User: A phenylalanine on a strand lies among the antibody loops at this site on a NUDIX domain-containing protein from a Nanoarchaeota archaeon.

Target: MNELVKMKELAGCRIEKDGKTLLLHRIKHNYWELPGGKIDLGETPIQAAIRETKEETGCDVKIIEELKPIIYEFLGKTVKSHQFKARIINGEPRVTEPDVFDDIKYVDIKKEKDIAPNLKVKIK

Starting Fv: VH: EVQLVESGGGLVQPDGSLRLSCAVSGYPNINEMDLNWIRQTPGKGLEWVASVYSDDRKYYNPSVKGRITISRDGSKNTFYLQMNSLRAEDTAVYYCAKTPDDILLNFFDVWGQGTLVTVSS VL: DIQLTQSPSSLSASVGDRVTITCRASKSVFDPFNDGLNWYQQKPGRAPKLLIYAADNLYSGVPSRFSGSGSGTHFTLTISSLQPEDFATYYCQQDYSAPDTFGQGTKVEIK

Modelled complex:
């Protein structure tokens, strides 16, 4: 086994309002996902979650709680998704990258079938 | 195996209209299929034109938006590209192409042979 | 739009040579689950044929002499030992954002 298996590490914010979660609709996959993205060299997962949320929604956020990361495998690579509960402390959510996302809204994750694999809720 | 066959190309005058067809075989239900149109101008590269997704969401290249419509007819296993107000720069070979059924993959895995559209004065 | 620039625009090589073609994206094509960069081969009068998808995945039925590498904005297609049937034009394509875009192509000629 190659111990240099490539891993993608992602970090995103779970921002909730009235039981719904702020999500962006990704055009190319036709699904809803958390604000978030790649953890850059030298960033912590928290720093990346805050930066990516600002870049994608225009909002400043404060982290409330770290959630259990979700691990997903695709094309022989591991995708580790760090998730953080957060709240908006400045700005109004908007689409900032319209080539990539074509909608943003608070979505009821339990009812929406078209959500990203790394966002699926496990029910115990 | 999935096969795509384009038809409906030909010579057309400026400001004319043309409807291209993409006949699909070997796919269970084209109402659940994504379909893309890509064109290639002589001596130039490839350009994505339009897509229709299985949920009927449609996207168009800004260069052709407002002049084209992509659609499907499940009863005929055929997708269409309706092109209006044609211009000389629309002269190209038009391909239809499929993406994989996996929503995380968006490469073009099956292509038709292409149909030539020539817009001349 | 994400612009893709290939280098070189054309090359001549002998059978058995190692050939490398690069593709640069004007913006990162880093997708959460894959890099949205694909490679196609096109011969005259034919439709493009997929070789490599998601930067470095060999498509089914493609000879193993073809390989892809890169991430973000810099990508490479390599043919480890050029064969006579590899005379063609090669295109990179990004599927990360709308519109999809293609590189301008690299024509590979056999000496």
């Amino acid at each position: 086994m190659n111990e240099l298996v490539k891993m993608k590490e992602l970090a995103g914010c779970r921002i909730e309002k009235d039981g719904k979660t702020l999500l962006l609709h990704r055009i190319k996959h036709n699904y809803w996902e958390l604000p978030g993205g790649k953890i850059d060299l030298g960033e912590t997962p928290i720093q990346a979650a805050i930066r990516e949320t600002k870049e994608e929604t225009g909002c400043d956020v404060k982290i409330i709680e770290e959630l259990k990361p979700i691990i997903y495998e695709f094309l022989g690579k591991t995708v580790k998704s760090h998730q953080f509960k957060a709240r908006i402390i400045n700005g109004e959510p908007r689409v900032t990258e319209p080539d990539v996302f074509d909608d943003i809204k608070y979505v009821d994750i339990k009812k929406e079938k078209d959500i990203a694999p790394n966002l699926k809720v496990k029910i115990k | 195996e999935v096969q795509l066959v384009e038809s409906g190309g030909g010579l057309v005058q400026p400001d004319g209209s043309l409807r291209l067809s993409c006949a699909v075989s070997g796919y269970p239900n084209i109402n659940e299929m994504d379909l893309n149109w890509i064109r290639q101008t002589p001596g130039k590269g490839l350009e994505w034109v339009a897509s229709v997704y299985s949920d009927d969401r449609k996207y168009y290249n800004p260069s052709v938006k407002g002049r084209i419509t992509i659609s499907r007819d499940g009863s005929k296993n055929t997708f269409y590209l309706q092109m209006n107000s044609l211009r000389a720069e629309d002269t190209a070979v038009y391909y239809c192409a499929k993406t994989p059924d996996d929503i995380l993959l968006n490469f073009f895995d099956v292509w038709g042979q292409g149909t030539l559209v020539t817009v001349s004065s | 739009d994400i612009q893709l620039t290939q280098s070189p625009s054309s090359l001549s090589a002998s059978v058995g040579d190692r050939v490398t073609i690069t593709c640069r994206a004007s913006k990162s094509v880093f997708d959460p689950f894959n890099d949205g960069l694909n490679w196609y081969q096109q011969k005259p009068g034919r439709a493009p044929k997929l070789l490599i998808y998601a930067a470095d995945n060999l498509y089914s039925g493609v000879p193993s002499r073809f390989s892809g590498s890169g991430s973000g904005t810099h990508f490479t297609l390599t043919i480890s030992s050029l064969q006579p049937e590899d005379f063609a034009t090669y295109y990179c394509q990004q599927d990360y954002s709308a519109p999809d875009t293609f590189g301008q192509g690299t024509k590979v000629e056999i000496k």

How should I read the comparisons?

Reply: Structures and outcomes alike are computational estimates, and none has been measured. HC and LC mark the antibody's heavy and light chains, each numbered sequentially; residues without a chain label are the target's. Each design is built on and compared with the best so far, called the reference.

User: What do LC N34A and LC N57R do?

Reply: LC N34 hydrogen-bonds to K8 through its backbone, and LC N57 rests against L75. The design ranks better and becomes the reference. The alanine only grazes the target, while the arginine stays against L75 and adds a hydrogen bond to its backbone. That bond may help, though neither mutation is tested alone.

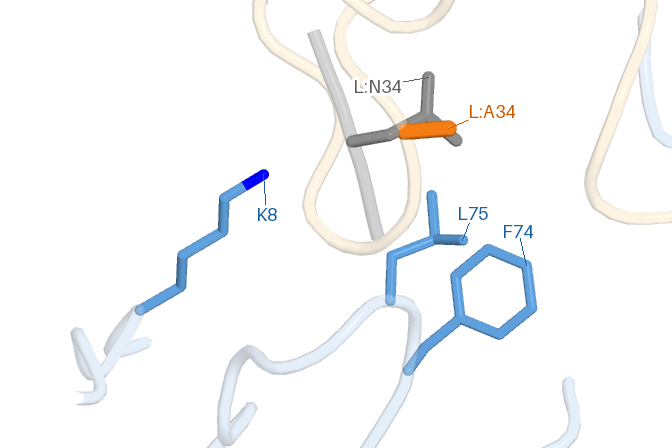
LC N34A near K8, F74 and L75, with the old side chain gray, the new one orange and target residues blue. Dashes in these pictures mark polar contacts in a single prediction; the text follows the consensus of the predictions, so the two can differ.

User: What about LC F33Y?

Reply: This CDR-L1 phenylalanine nestles among Y72, F74, V79, P117 and N118. Predicted affinity falls. Tyrosine gains a hydrogen bond to Y72 but loses V79 and N118, suggesting that a hydroxyl fits this largely nonpolar patch poorly.

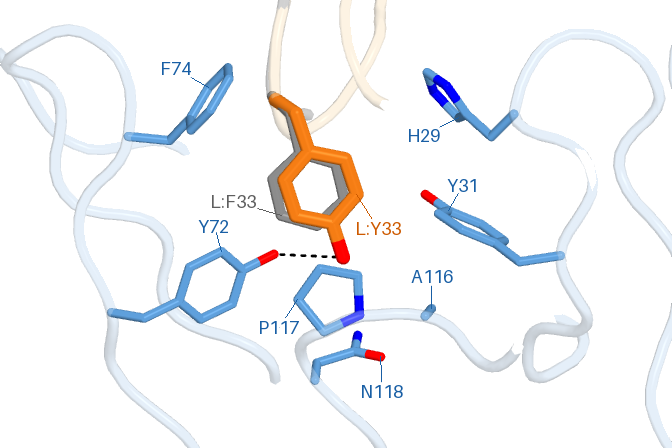
LC F33Y beside Y72, F74, P117 and N118.

User: And LC F30S with LC R57N?

Reply: LC F30 lies against K8, L10 and K38, while LC R57 holds L75. The pair ranks far worse, with no reliable pose. Removing the ring and the arginine's hydrogen bond could both contribute.

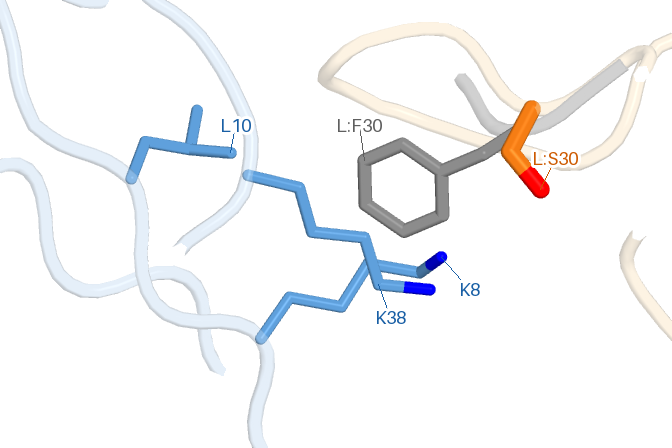
LC F30S with K8, L10 and K38.

User: How does HC D102R fare?

Reply: This CDR-H3 aspartate touches F74. Arginine comes out far behind in the prediction, and the complex cannot be modelled confidently. A longer, positive side chain may suit this lysine-rich site poorly, but the old contact alone does not explain the result.

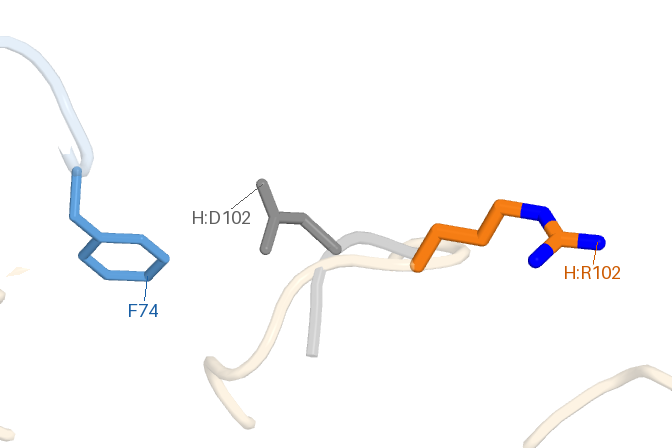
HC D102R next to F74.

User: What happens with HC Y59T?

Reply: This CDR-H2 tyrosine leans on I27 and hydrogen-bonds to the target's D102. The mutation is expected to hurt greatly. No dependable pose emerges; threonine is probably too short to make both contacts.

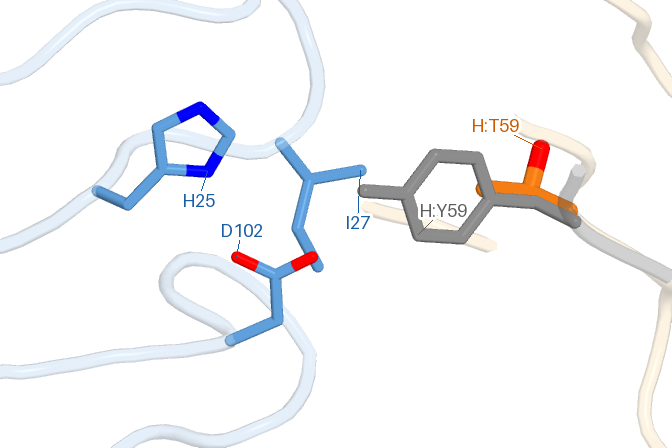
HC Y59T near the target's H25, I27 and D102.

User: And LC F30W?

Reply: The phenylalanine contacts K8, L10 and K38. Tryptophan is predicted to boost binding and joins the reference. It keeps both lysines but leaves L10, so its broader ring may cover their hydrocarbon stems better. Elsewhere, HC Y53 meets N30 and LC D1 makes a backbone hydrogen bond to D99.

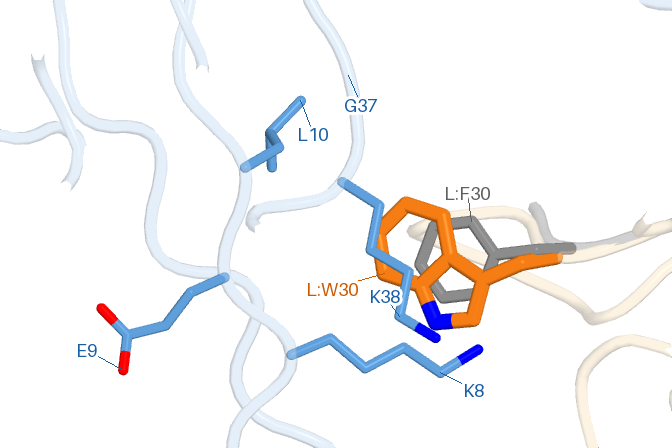
LC F30W beside K8, L10 and K38.

User: What about HC L104I plus LC W30H?

Reply: HC L104, in CDR-H3, sits among H29, Y31, F74 and P117; LC W30 covers K8 and K38. Predicted affinity falls sharply, leaving the pose uncertain. Either isoleucine's branching near the backbone or histidine's smaller, more polar ring might spoil the fit.

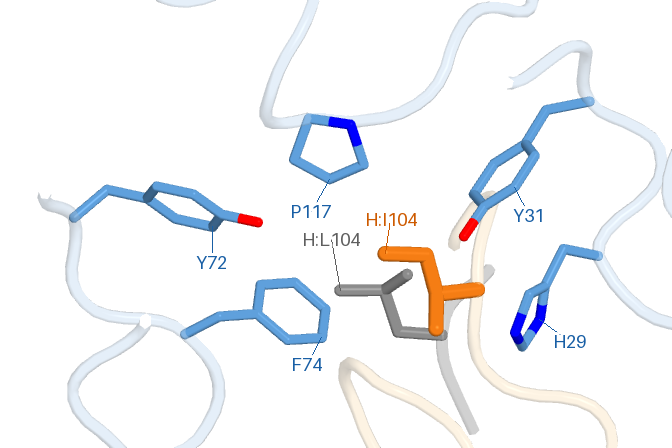
HC L104I among H29, Y31, F74 and P117.

User: And HC R57N with LC W30Y?

Reply: HC R57 lies against H25 and hydrogen-bonds to it, while LC W30 rests on the lysines. This design ranks far worse and has no trustworthy pose. Asparagine may fall short of H25, but its effect cannot be separated from the ring change.

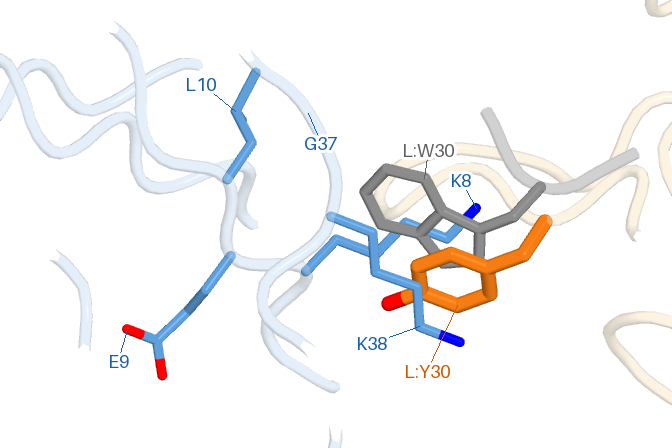
LC W30Y laid onto the earlier design's pose, near K8, L10 and K38.

User: What do LC A34R and LC D95S change?

Reply: LC A34 only brushes F74 and L75, as LC D95 does K28. Together the mutations are predicted to diminish binding greatly. Arginine hydrogen-bonds to H29 and serine stays marginal, while HC R57 loses its bond to H25 and HC D102 leaves F74. Added bulk and a more positive charge may unsettle the neighboring loops.

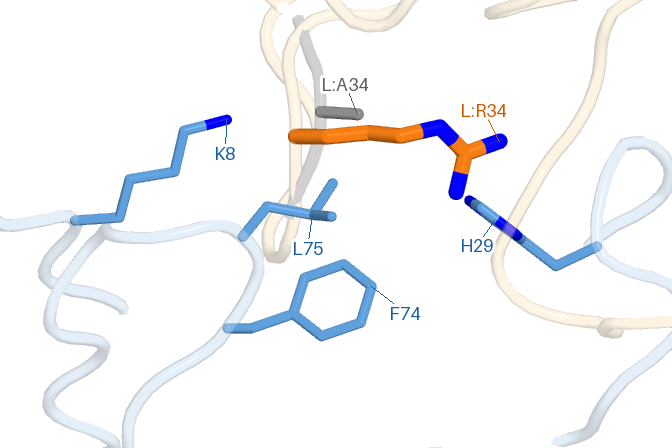
LC A34R with K8, H29, F74 and L75.

User: How about HC I103P with LC D100G?

Reply: HC I103 touches Y31 and bonds to H29 through its backbone; LC D100 forms a salt bridge with K28. The design comes out ahead in the prediction, and both mutations carry forward.

Proline keeps the H29 bond, while glycine makes no lasting contact. LC D95 takes over the K28 salt bridge, the backbone of LC A34 also bonds to K28, and HC L104 reaches Y72. Proline may stiffen CDR-H3, or glycine may let CDR-L3 adjust; their shares are unknown.

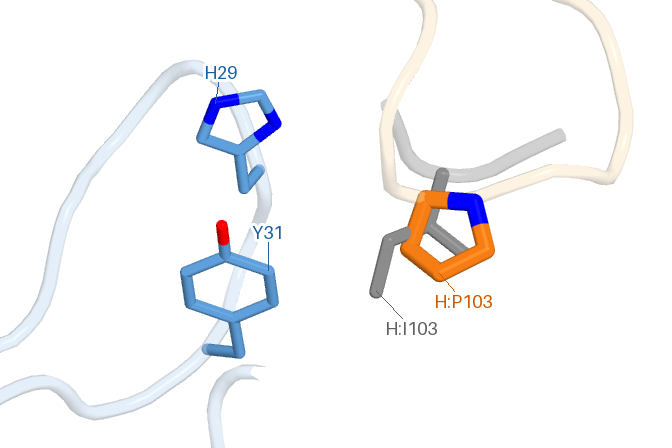
HC I103P beside H29 and Y31.

User: What does LC F33T do?

Reply: The ring still contacts Y72, F74, V79, P117 and N118. Threonine ranks far worse. It hydrogen-bonds to H29 but retains only F74 from that patch. Taken with the tyrosine result, this suggests that new hydrogen bonds do not repay the loss of phenylalanine's fit.

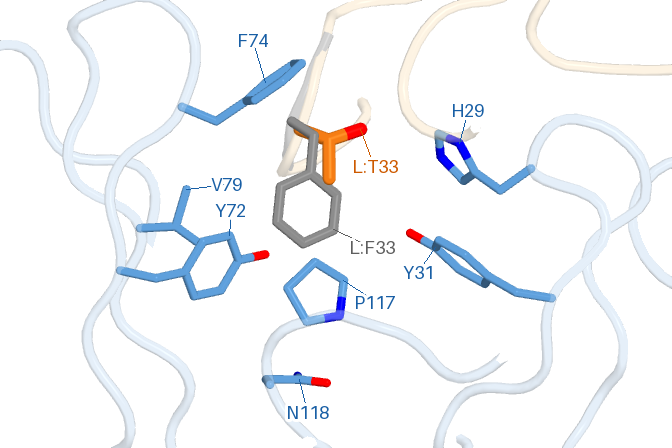
LC F33T near H29, Y72, F74, V79 and P117.

User: And HC L104Y?

Reply: The leucine now fits against Y31, Y72, F74 and P117. Predicted affinity falls steeply. Tyrosine keeps all but Y72, while LC F33 loses V79 and N118, and HC D102 loses F74. The larger ring probably crowds a patch that both chains share.

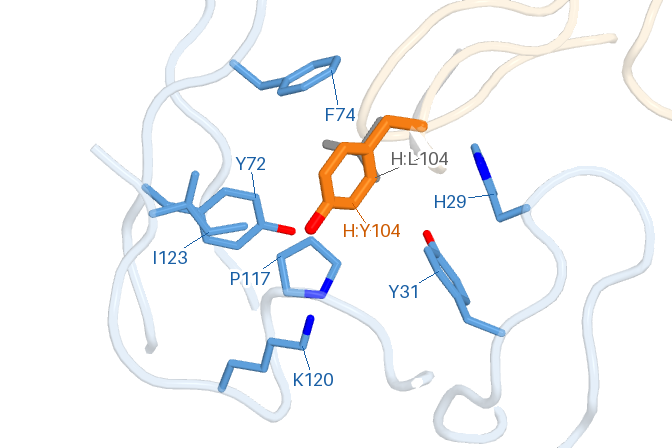
HC L104Y among Y31, Y72, F74 and P117.

User: What about HC L105Q and LC Y53H?

Reply: HC L105 touches F74, and the framework residue LC Y53 touches L75. The pair is expected to hurt. Glutamine still meets F74, but histidine has no stable contact, and LC R57 loses its bond to L75. More polar side chains may cover this hydrophobic stretch less well.

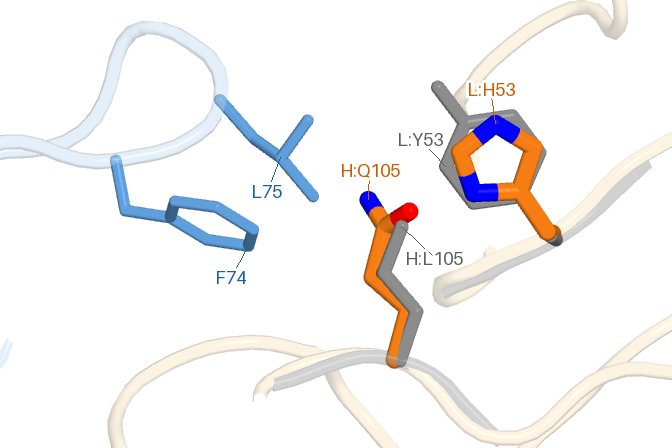
HC L105Q and LC Y53H beside F74 and L75.

User: And LC D35G with LC Y96W?

Reply: LC D35 pairs with the charge on K8, and LC Y96 rests on V100. The design comes out far behind in the prediction, without a credible pose. The missing salt bridge, the bulkier ring or both could be responsible.

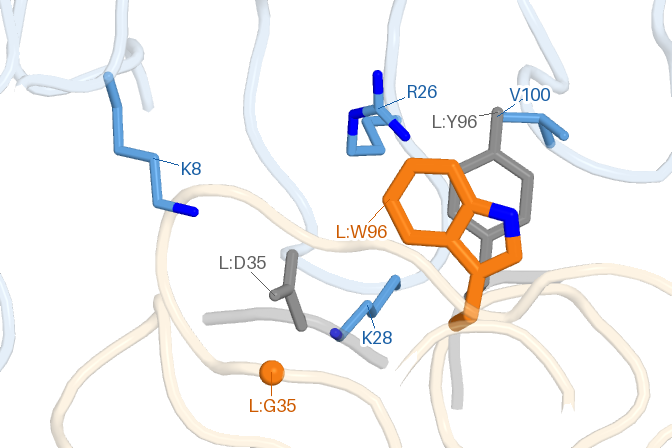
LC Y96W and LC D35G with K8, R26, K28 and V100.

User: How does LC A98T compare?

Reply: This CDR-L3 alanine touches I27 and shares a backbone-to-backbone hydrogen bond with D99. Predicted affinity is about the same, so the reference stands. Threonine preserves both contacts, plausibly because the bond needs no particular side chain.

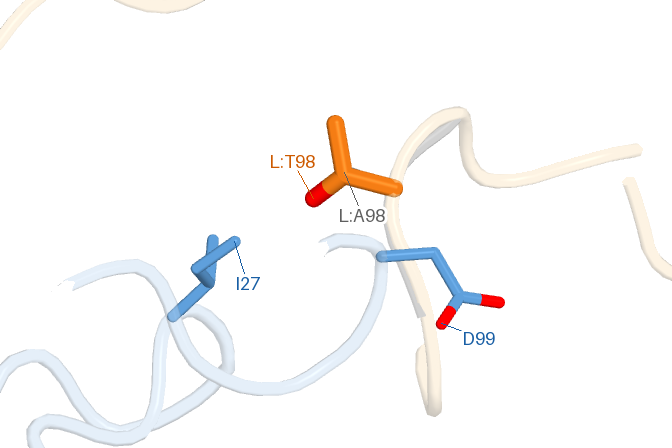
LC A98T next to I27 and D99.

User: What about HC Y53S with HC D55G?

Reply: HC Y53 bonds to the backbone of I27 and leans on N30; HC D55 bonds to N30 but sits near the similarly charged D114. The design ranks about level and is not kept. The new residues hardly engage the target, but HC S54 picks up a bond to N30. That, with less charge repulsion, may offset the losses.

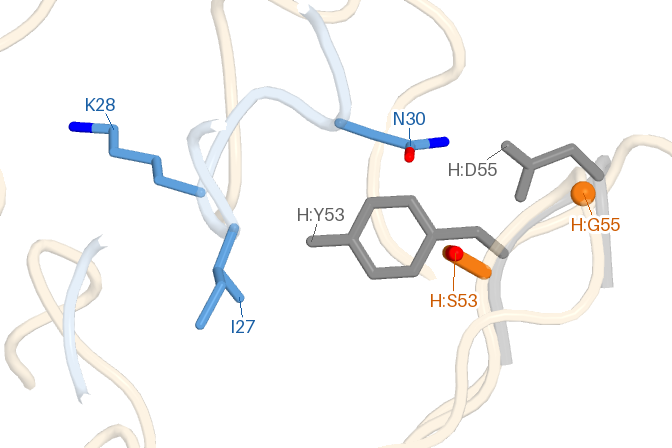
HC Y53S and HC D55G near I27, K28 and N30.

User: And HC D55S with LC D56K?

Reply: HC D55 bonds to N30, and LC D56 forms a salt bridge with K77. These mutations are predicted to diminish binding severely, and the pose is unresolved. Placing lysine opposite K77 is the likelier cause, since the previous design tolerates losing HC D55, though that remains an inference.

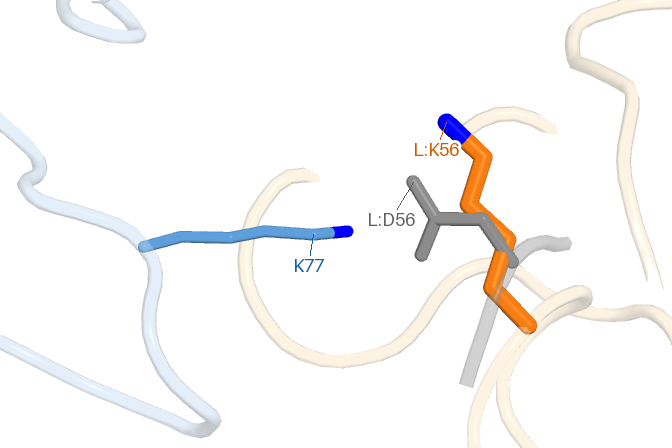
LC D56K beside K77.

User: Which design is best overall, and what does this target want?

Reply: The best carries HC I103P with LC F30W, N34A, N57R and D100G. It ranks far better than the start, with a confidently predicted interface.

Its sequence: VH: EVQLVESGGGLVQPDGSLRLSCAVSGYPNINEMDLNWIRQTPGKGLEWVASVYSDDRKYYNPSVKGRITISRDGSKNTFYLQMNSLRAEDTAVYYCAKTPDDPLLNFFDVWGQGTLVTVSS VL: DIQLTQSPSSLSASVGDRVTITCRASKSVWDPFADGLNWYQQKPGRAPKLLIYAADRLYSGVPSRFSGSGSGTHFTLTISSLQPEDFATYYCQQDYSAPGTFGQGTKVEIK

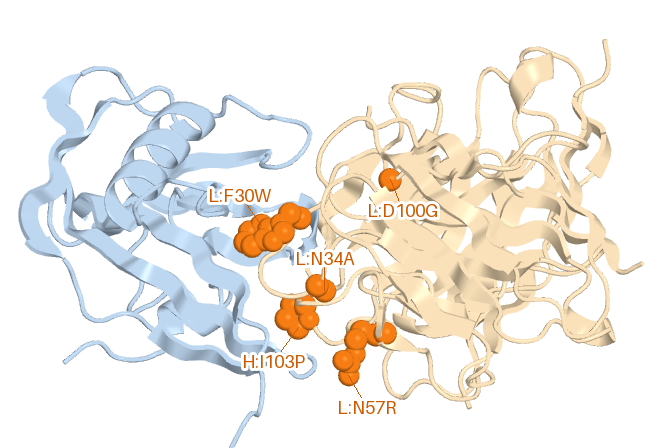
The whole final complex, with the target pale blue, the binder pale orange and side chains that differ from the start as orange spheres.

The predictions favor closely fitted nonpolar side chains around Y72, F74 and P117: phenylalanine at LC 33 and leucine at HC 104. Single mutations also support tryptophan at LC 30 over K8 and K38, tyrosine at HC 59 against I27 and the target's D102, and aspartate over arginine at HC 102.

Less directly, paired mutations favor covering F74 and L75 with HC L105, LC Y53 and LC R57, keeping LC 34 small, and combining HC P103 with LC G100. They also point to acidic residues at LC 35, 56 and 95, facing K8, K77 and K28 respectively.

LC 98 and the HC 53 and 55 pair appear to tolerate some change. The predictions argue against adding hydroxyls or bulk to the shared nonpolar patch, shrinking the rings at LC 33 or HC 59, and stripping the target's lysines of their acidic partners.